# Substitutions in a minibinder against a TfoX N-terminal domain-containing protein

The target was a TfoX N-terminal domain-containing protein from Hyphomicrobiales, possibly a single domain of it.

Target sequence: MAVSSEYKAFVLEALDPLGDIRIRNMFGGAGVYYRDLMFGLIASETLHFKADDINKGAFEDEGMTQFLYEAPPKDGKEGRKISMSYWEIPGRLYDEPEELIEWAKAAIEAATRNKKTKPKRKKTSKKKLAGRKK

Starting minibinder: QPLLEFVLTEDDKAAIRAAARELRERLRADPSWRPDPDDFGSGYGLLLLEFSPDGRTVRLRFFDGDLDETASQSMTVEAFARLARELAQ

Structure prediction before any mutation:
């Protein structure tokens, strides 16, 4: 079952000051995007923000934990838990709207830094596809 | 001729095989079952399958470990089944 529309609306309203927020279902939860950049994750009606070495200390100081994705078994290998770069936000932030936005901006910056270091996926050559007939 | 416009990693191939196996198992257990177009993909190798409302096409969405979408492409369900069989050889 996907994230409830009530919870999505709650998150959209809380993050409204950022503008350009979109929520999209994925993997039984939902991704939270600033424009085309995913910086948040909703799982089990719990909001998580992207964190790297620059901002994750704030989550650790609040006793928050990293989201664990439980991948099902594949190709004869047993399933495993995969730690992701998303951390549960402290519940107190919902009572601190300006601070919530500061944490969200830090997550957007972490997501931006991380995306800059990624290789792009290779495409099949269109020249091979375009040569389909004589 | 390749069914996809992008190169598959070994993790992608494993995810496709696992997703196809789960789809077959669910339909065998309940032939009236239909996937939720937003949720099916089972999470294998960070692959999400989005079925069309009529159930005849599927969009494959591939993600990395940070849940960034790295590629997507639509195909018929028959083409997806063929892709999965070719990858299982």

All structures and outcomes here were computed predictions, and none was measured in an assay.

## 1. Y44E/G65F/D66W

Given Y44E/G65F/D66W, the design was expected to bind far more weakly than its parent, the starting minibinder. It could not be placed reliably on the target. Binder loop residue D66 had hydrogen-bonded to target S85 and Y86 and formed a salt bridge with K118, whereas Y44 and G65 only grazed the target. Losing the carboxylate was a plausible cause, though the added bulk at 65 may also have mattered.

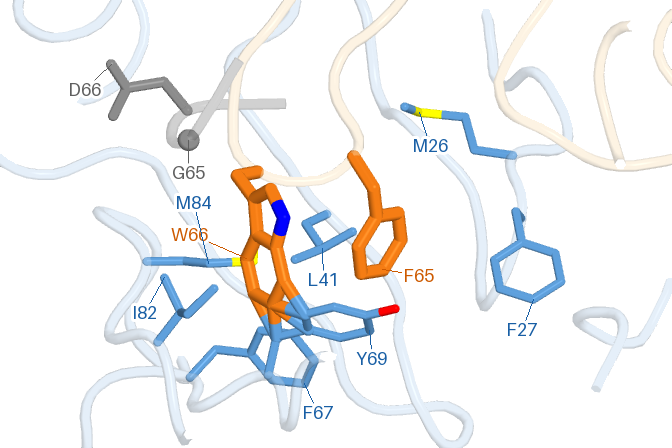
D66W and G65F near target F27, L41, Y69 and M84, with old side chains in gray, new ones in orange and target residues in blue. The close-ups each come from a single predicted structure, whose polar contacts are dashed; the text goes by what most predictions agree on, which may be fewer bonds.

## 2. E5K/D11E/R17Y/L46Q

With E5K/D11E/R17Y/L46Q, predicted affinity held about steady, and the parent was kept. Binder position 5 bonded to target T124 backbone to backbone, which probably explained why it accepted a charge reversal. Helix positions 11 and 17 made no lasting contact. Q46 gave up the leucine's packing against target Y69, and binder D66 and L67 lost some contacts, at little apparent cost.

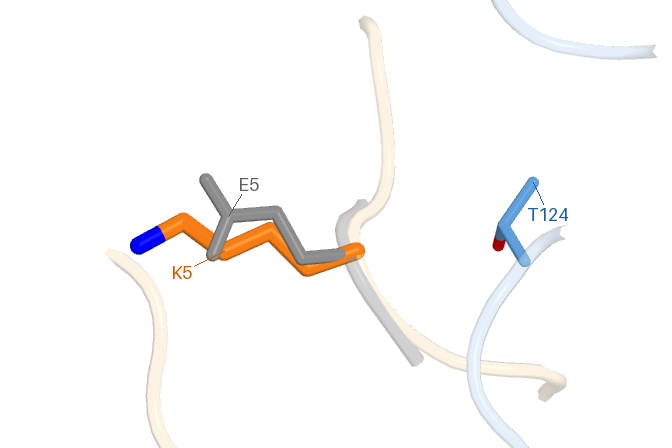
E5K beside target T124, with the old binder overlaid on the new pose.

## 3. L3P/D12E/G45I

L3P/D12E/G45I improved predicted binding, and this design became the parent. Binder G45 had offered the target nothing, but isoleucine in that loop lay against target F27, Y69 and M84. Covering these aromatic and methionine side chains with a branched hydrocarbon was the likeliest source of the gain, although it was not tested alone. Binder E12 preserved the salt bridge to target R121, and position 3 stayed out of contact.

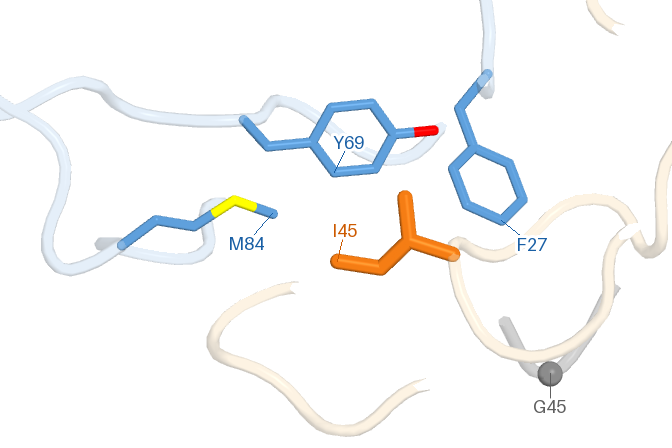
G45I with target F27, Y69 and M84, the old binder overlaid on the new pose.

## 4. V7E/L46G/F62Y/D64L

For V7E/L46G/F62Y/D64L, the prediction was a decline in affinity from the parent. Binder E7 still held target K122 but lost a backbone hydrogen bond to R121, and L64 could not replace the aspartate's salt bridge with target K118. The pose shifted, and binder D66 also let go of K118. Positions 46 and 62 had been marginal contacts, so a looser hold on the target's basic loop seemed the better explanation.

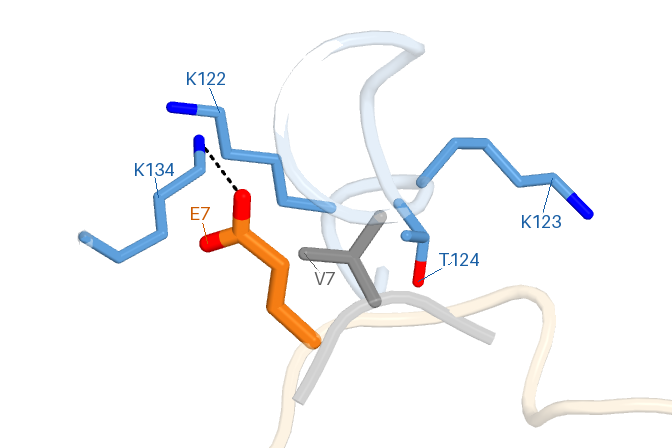
V7E alongside target K122, K123 and T124.

## 5. E5D/D39N/L46V

Given E5D/D39N/L46V, the design was expected to roughly equal the parent, which stayed in place. Binder N39 made new contacts, resting against target N25 and hydrogen-bonding to the backbone of F27, but these brought no clear benefit. Binder D5 kept the backbone bond to target T124, and V46 brushed target F27 as the leucine had.

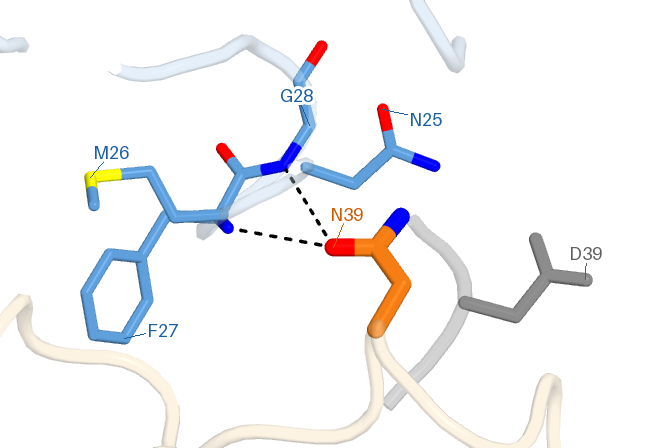
D39N near target N25, M26, F27 and G28, with the old binder overlaid on the new pose.

## 6. Y44S/I45P/A71G

With Y44S/I45P/A71G, predicted affinity fell sharply. No dependable complex emerged. The substitutions removed binder I45 from the target's F27/Y69/M84 patch and took away the A71 methyl group that met target R121, while Y44 had made only a glancing contact. Proline may also have distorted the loop, and glycine may have loosened the third strand.

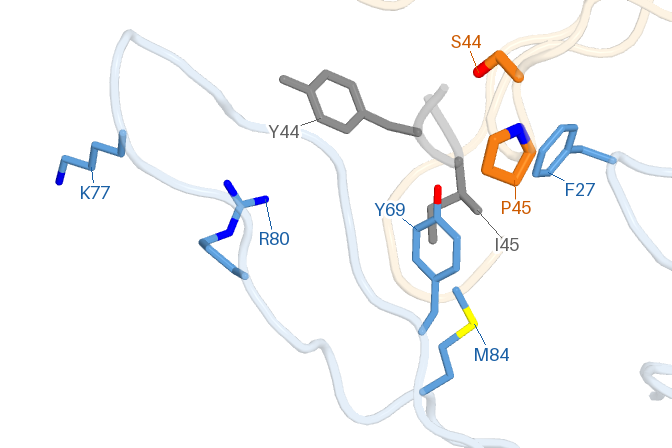
I45P and Y44S near target F27, Y69, R80 and M84.

## 7. E22R/D38E/Y44P/A71T

E22R/D38E/Y44P/A71T impaired predicted binding. Binder I45, though unchanged, lost its contacts with target F27, Y69 and M84, suggesting that the neighboring proline had reshaped the loop. New contacts from binder D39 and L46 apparently did not compensate. Binder T71 still met target R121, E38 lost a faint contact with target N25, and position 22 remained unengaged.

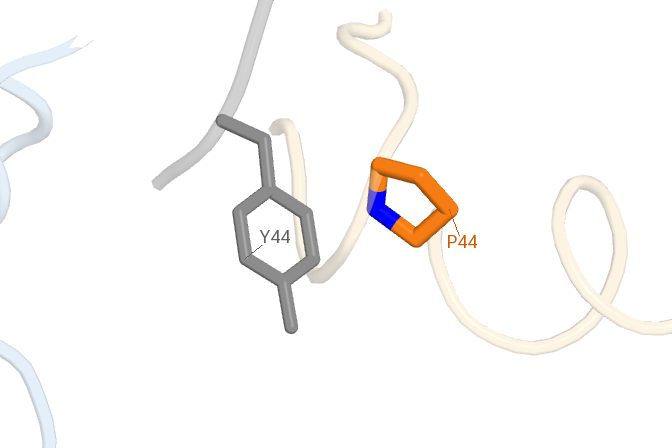
Y44P, with the old binder overlaid on the new pose and no target residue close enough to draw.

## 8. E22F/G43Y/R61K

The prediction for E22F/G43Y/R61K was weaker binding than the parent's. In the binder's second strand, K61 lost the arginine's hydrogen bond to target Y33 while leaving a positive charge near target R24, which may have been a poor exchange. Binder Y43 gained a backbone hydrogen bond to target Y69 but replaced a flexible loop glycine. F22 made no lasting contact.

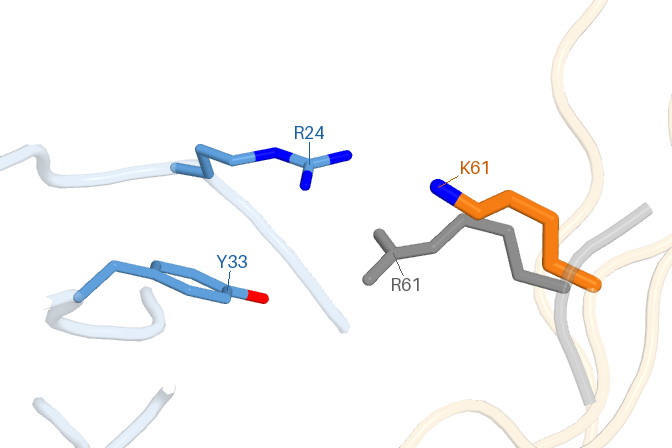
R61K with target R24 and Y33.

## 9. E5D/D39N/L46V/E50K

Given E5D/D39N/L46V/E50K, the design was expected to surpass the parent, and it became the new parent. It differed from design 5 only by E50K, so that substitution made the difference in this background. The contacts did not readily explain why: binder E50, in the first strand, gave up a salt bridge with target R24, and the lysine found no partner.

The effect may have been indirect. Binder R59 no longer sat near the like-charged target R24, and binder D66 gained contacts with target K50 and the S85 backbone. Binder D5 added a hydrogen bond to target T124, N39 settled against target F27, and V46 remained peripheral.

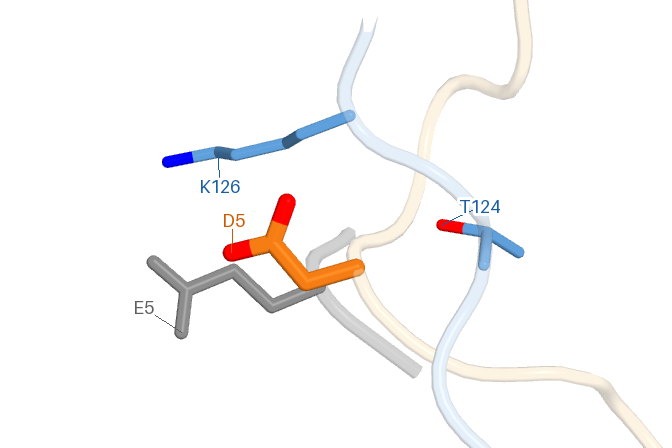
E5D beside target T124 and K126.

## 10. R21F/Y44W/R61M

With R21F/Y44W/R61M, predicted affinity dropped below the parent's. Binder F21 could not keep the arginine's salt bridge with target D75, and W44 retained the tyrosine's contact with target A71 but not with R80. Binder D66 also lost its bonds to target K50 and the S85 backbone. M61 removed a positive charge near target R24, but any relief seemed outweighed by these losses.

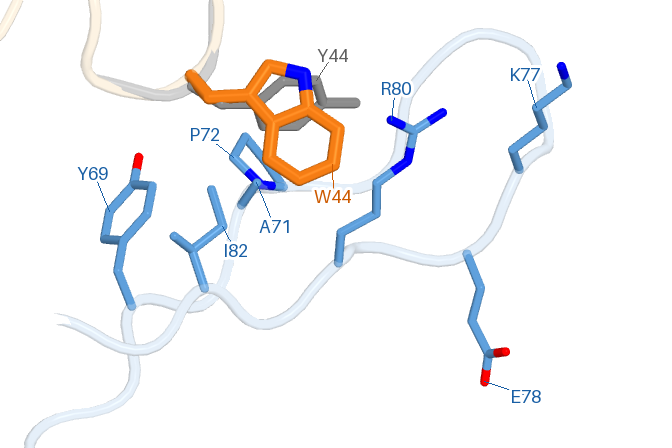
Y44W near target Y69, A71, P72 and R80.

## 11. F6L/E22D/L47K/D68F

F6L/E22D/L47K/D68F greatly impaired predicted binding. The binder's position on the target became uncertain. In the parent, binder F6 had rested against target R121, while E22 and D68 formed salt bridges with target K74 and K118. Phenylalanine at 68 could not pair with a lysine, and K47 put a charge into a hydrophobic stretch of the first strand. Either could have contributed.

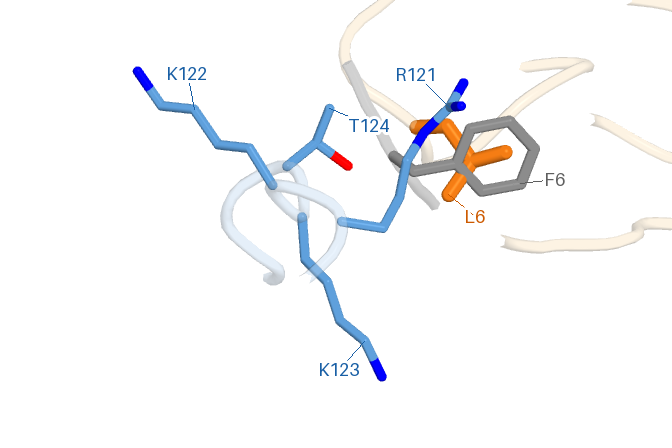
F6L near target R121, K122, K123 and T124, with the variant overlaid on the earlier design's pose.

## 12. P2R/F6W/D38Y

For F6W combined with P2R and D38Y, the computed affinity declined from the parent's. Binder W6 still lay against target R121, so the larger ring appeared to fit. However, R2 lost the proline's contact with target T124, and Y38 lost both the contact with target N25 and the backbone hydrogen bond to F27. These losses were the more likely cause.

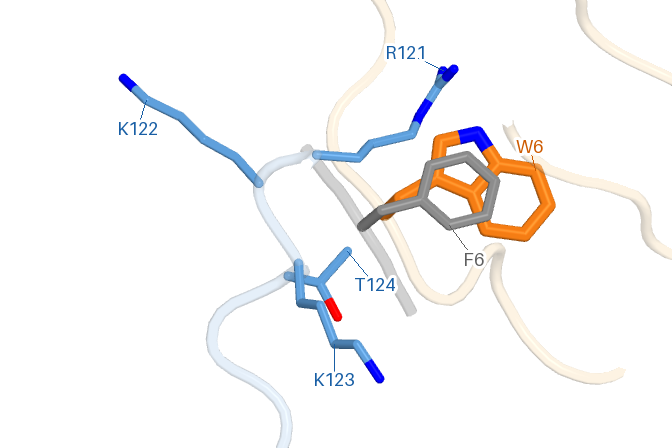
F6W alongside target R121, K122, K123 and T124.

## 13. G41P/Y44G/A79E

Given G41P/Y44G/A79E, the design was expected to bind far better than the parent, and all three substitutions were carried forward. New contacts did not account for this. Binder P41 and E79 had no steady partners, and G44 traded the tyrosine's packing against target A71 and R80 for light contact with F27 and Y69. Proline at 41 and glycine at 44 may have favored a loop shape that presented binder I45 well, but no substitution was isolated.

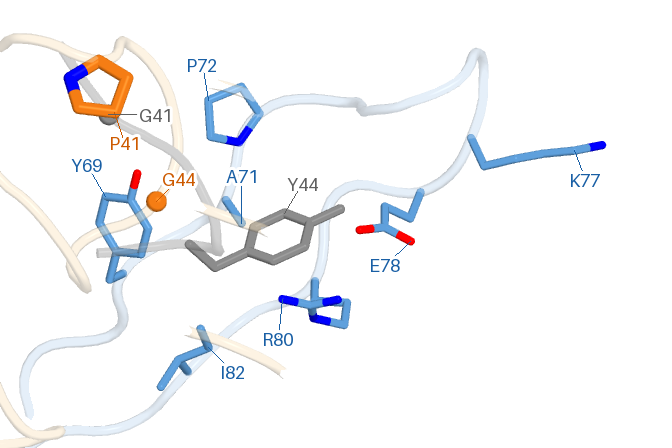
Y44G and G41P near target Y69, A71, P72 and R80.

## 14. L48E/L67P/A71R

With L48E/L67P/A71R, predicted affinity fell steeply. No credible binding arrangement was found. Binder L67 had nestled among target M26, F27, M38 and M84, and L48 had also covered F27. Proline and glutamate were poor substitutes on this nonpolar surface, and R71 introduced a positive charge where alanine had touched target R121. Each offered a plausible reason for the loss.

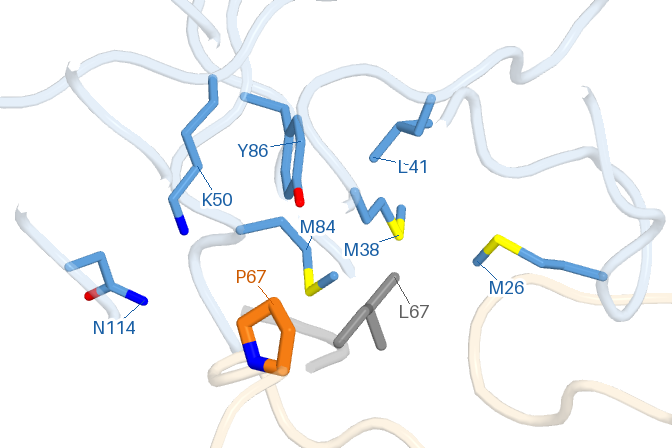
L67P among target M26, M38, L41, M84 and Y86.

## 15. F6Y/L27R/G43P/G44S

F6Y/L27R/G43P/G44S weakened predicted binding by a large margin. Binder Y6 kept its contact with target R121 and added K123, and binder position 27 stayed off the interface. P43 and S44 touched the target only lightly, but nearby binder D38 and N39 lost their hold on target N25 and F27. Replacing both glycines may have denied the loop the backbone angles it needed.

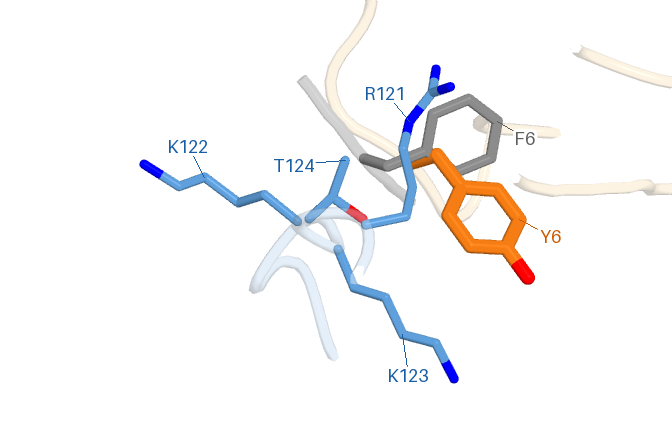
F6Y alongside target R121, K122, K123 and T124.

## 16. P2N/I45V/L48D

The prediction for P2N/I45V/L48D was a large decline in affinity. Binder V45 reached the same target residues as isoleucine, and N2 merely grazed target T124. Binder D48 still met target F27, but now set a carboxylate against an aromatic ring, probably at a cost in lost hydration. Binder D38 and N39 also lost their contacts with F27.

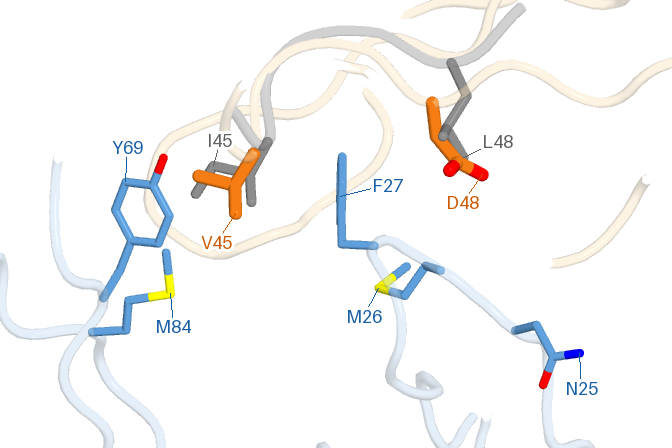
I45V and L48D near target M26, F27, Y69 and M84.

## 17. F6Y/E12N/I45S/D68S

Given F6Y/E12N/I45S/D68S, the design was expected to fall far short of the parent in binding. The complex could not be modeled with confidence. Neutral residues at binder positions 12 and 68 ruled out the salt bridges to target R121 and K118, and a small, polar serine at 45 was ill suited to target F27, Y69 and M84. Y6 had kept its contact in design 15, making it a less obvious cause.

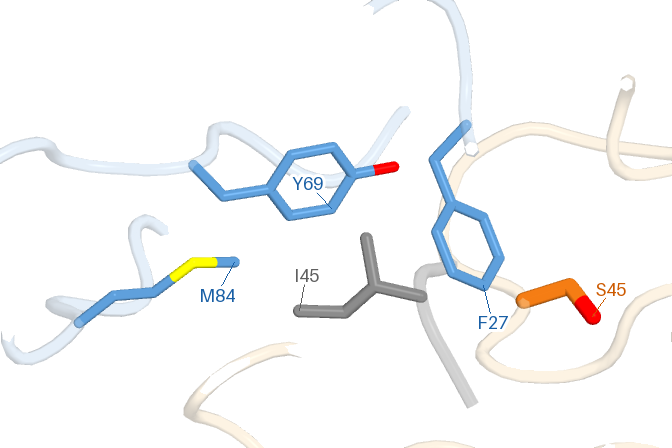
I45S with target F27, Y69 and M84, the variant overlaid on the earlier design's pose.

## 18. D5S/N39H/F62P

With D5S/N39H/F62P, predicted affinity dropped far below the parent's. The binder's placement was unresolved. Binder D5 had bonded to target T124 through its backbone, N39 had rested against target F27, and F62 had scarcely reached target R121. Proline lacks a backbone NH and may have disrupted the second strand, which carried binder F63 to target F27, although a poor fit of H39 was also possible.

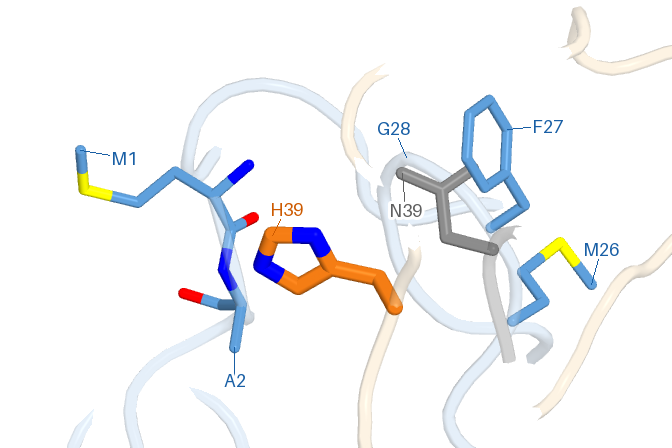
N39H near target M26, F27 and G28.

## 19. A18R/L48F/G65R

A18R/L48F/G65R severely impaired predicted binding. No trustworthy pose resulted. Binder A18 had been off the interface, L48 had contacted target F27, and G65 had just brushed target M84. Phenylalanine may have been too bulky at 48, and arginine at 65 put a positive charge into the acidic loop facing target K118. Their effects could not be separated.

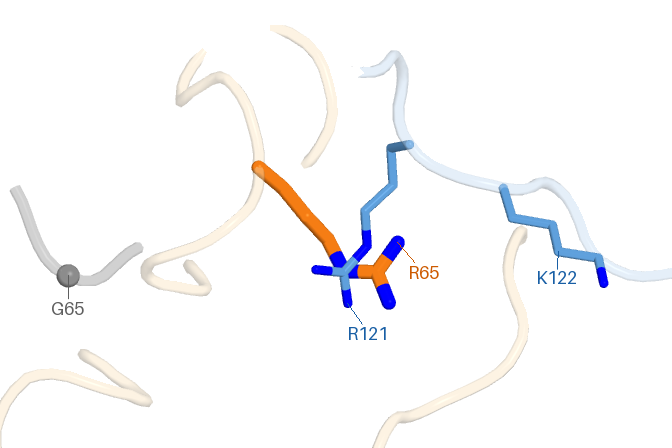
G65R near target R121 and K122, with the variant overlaid on the earlier design's pose.

## What the predictions favored for this target

Design 13 was the best overall, with a confidently modeled interface and far stronger predicted binding than the start. It carried L3P/E5D/D12E/D39N/G41P/Y44G/G45I/L46V/E50K/A79E.

Final sequence: QPPLDFVLTEDEKAAIRAAARELRERLRADPSWRPDPDNFPSGGIVLLLKFSPDGRTVRLRFFDGDLDETASQSMTVEEFARLARELAQ

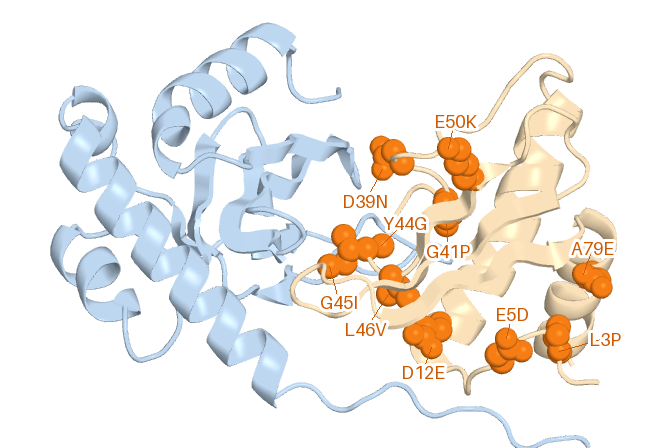
The whole final complex, with the target in pale blue, the binder in pale orange and side chains that differ from the start as orange spheres.

The predictions favored hydrophobic cover for target F27 and its neighbors M26, M38, Y69 and M84, supplied by binder I45, L48, F63 and L67. Binder D38 and N39 held the edge of this patch at target N25 and F27. A loop with P41, G43 and G44 was favored, perhaps for its shape, as was lysine at binder position 50.

The target's basic loop favored acidic partners: binder E12 for R121, and D64 and D68 for K118. Binder F6, T70 and A71 lay against R121, with an aromatic ring, a hydrogen-bonding hydroxyl and a small side chain, respectively. Binder residues 4, 5 and 7 held that loop through backbone hydrogen bonds, and position 5 accepted either charge. Binder D66 anchored target S85 and Y86.

Because substitutions came in groups, the warnings were inferences. The predictions argued against charged or bulkier residues at binder position 48, serine at 45, large side chains at 65, proline at 43–45, 62 or 67, and removal of the carboxylates at 12, 64, 66 and 68.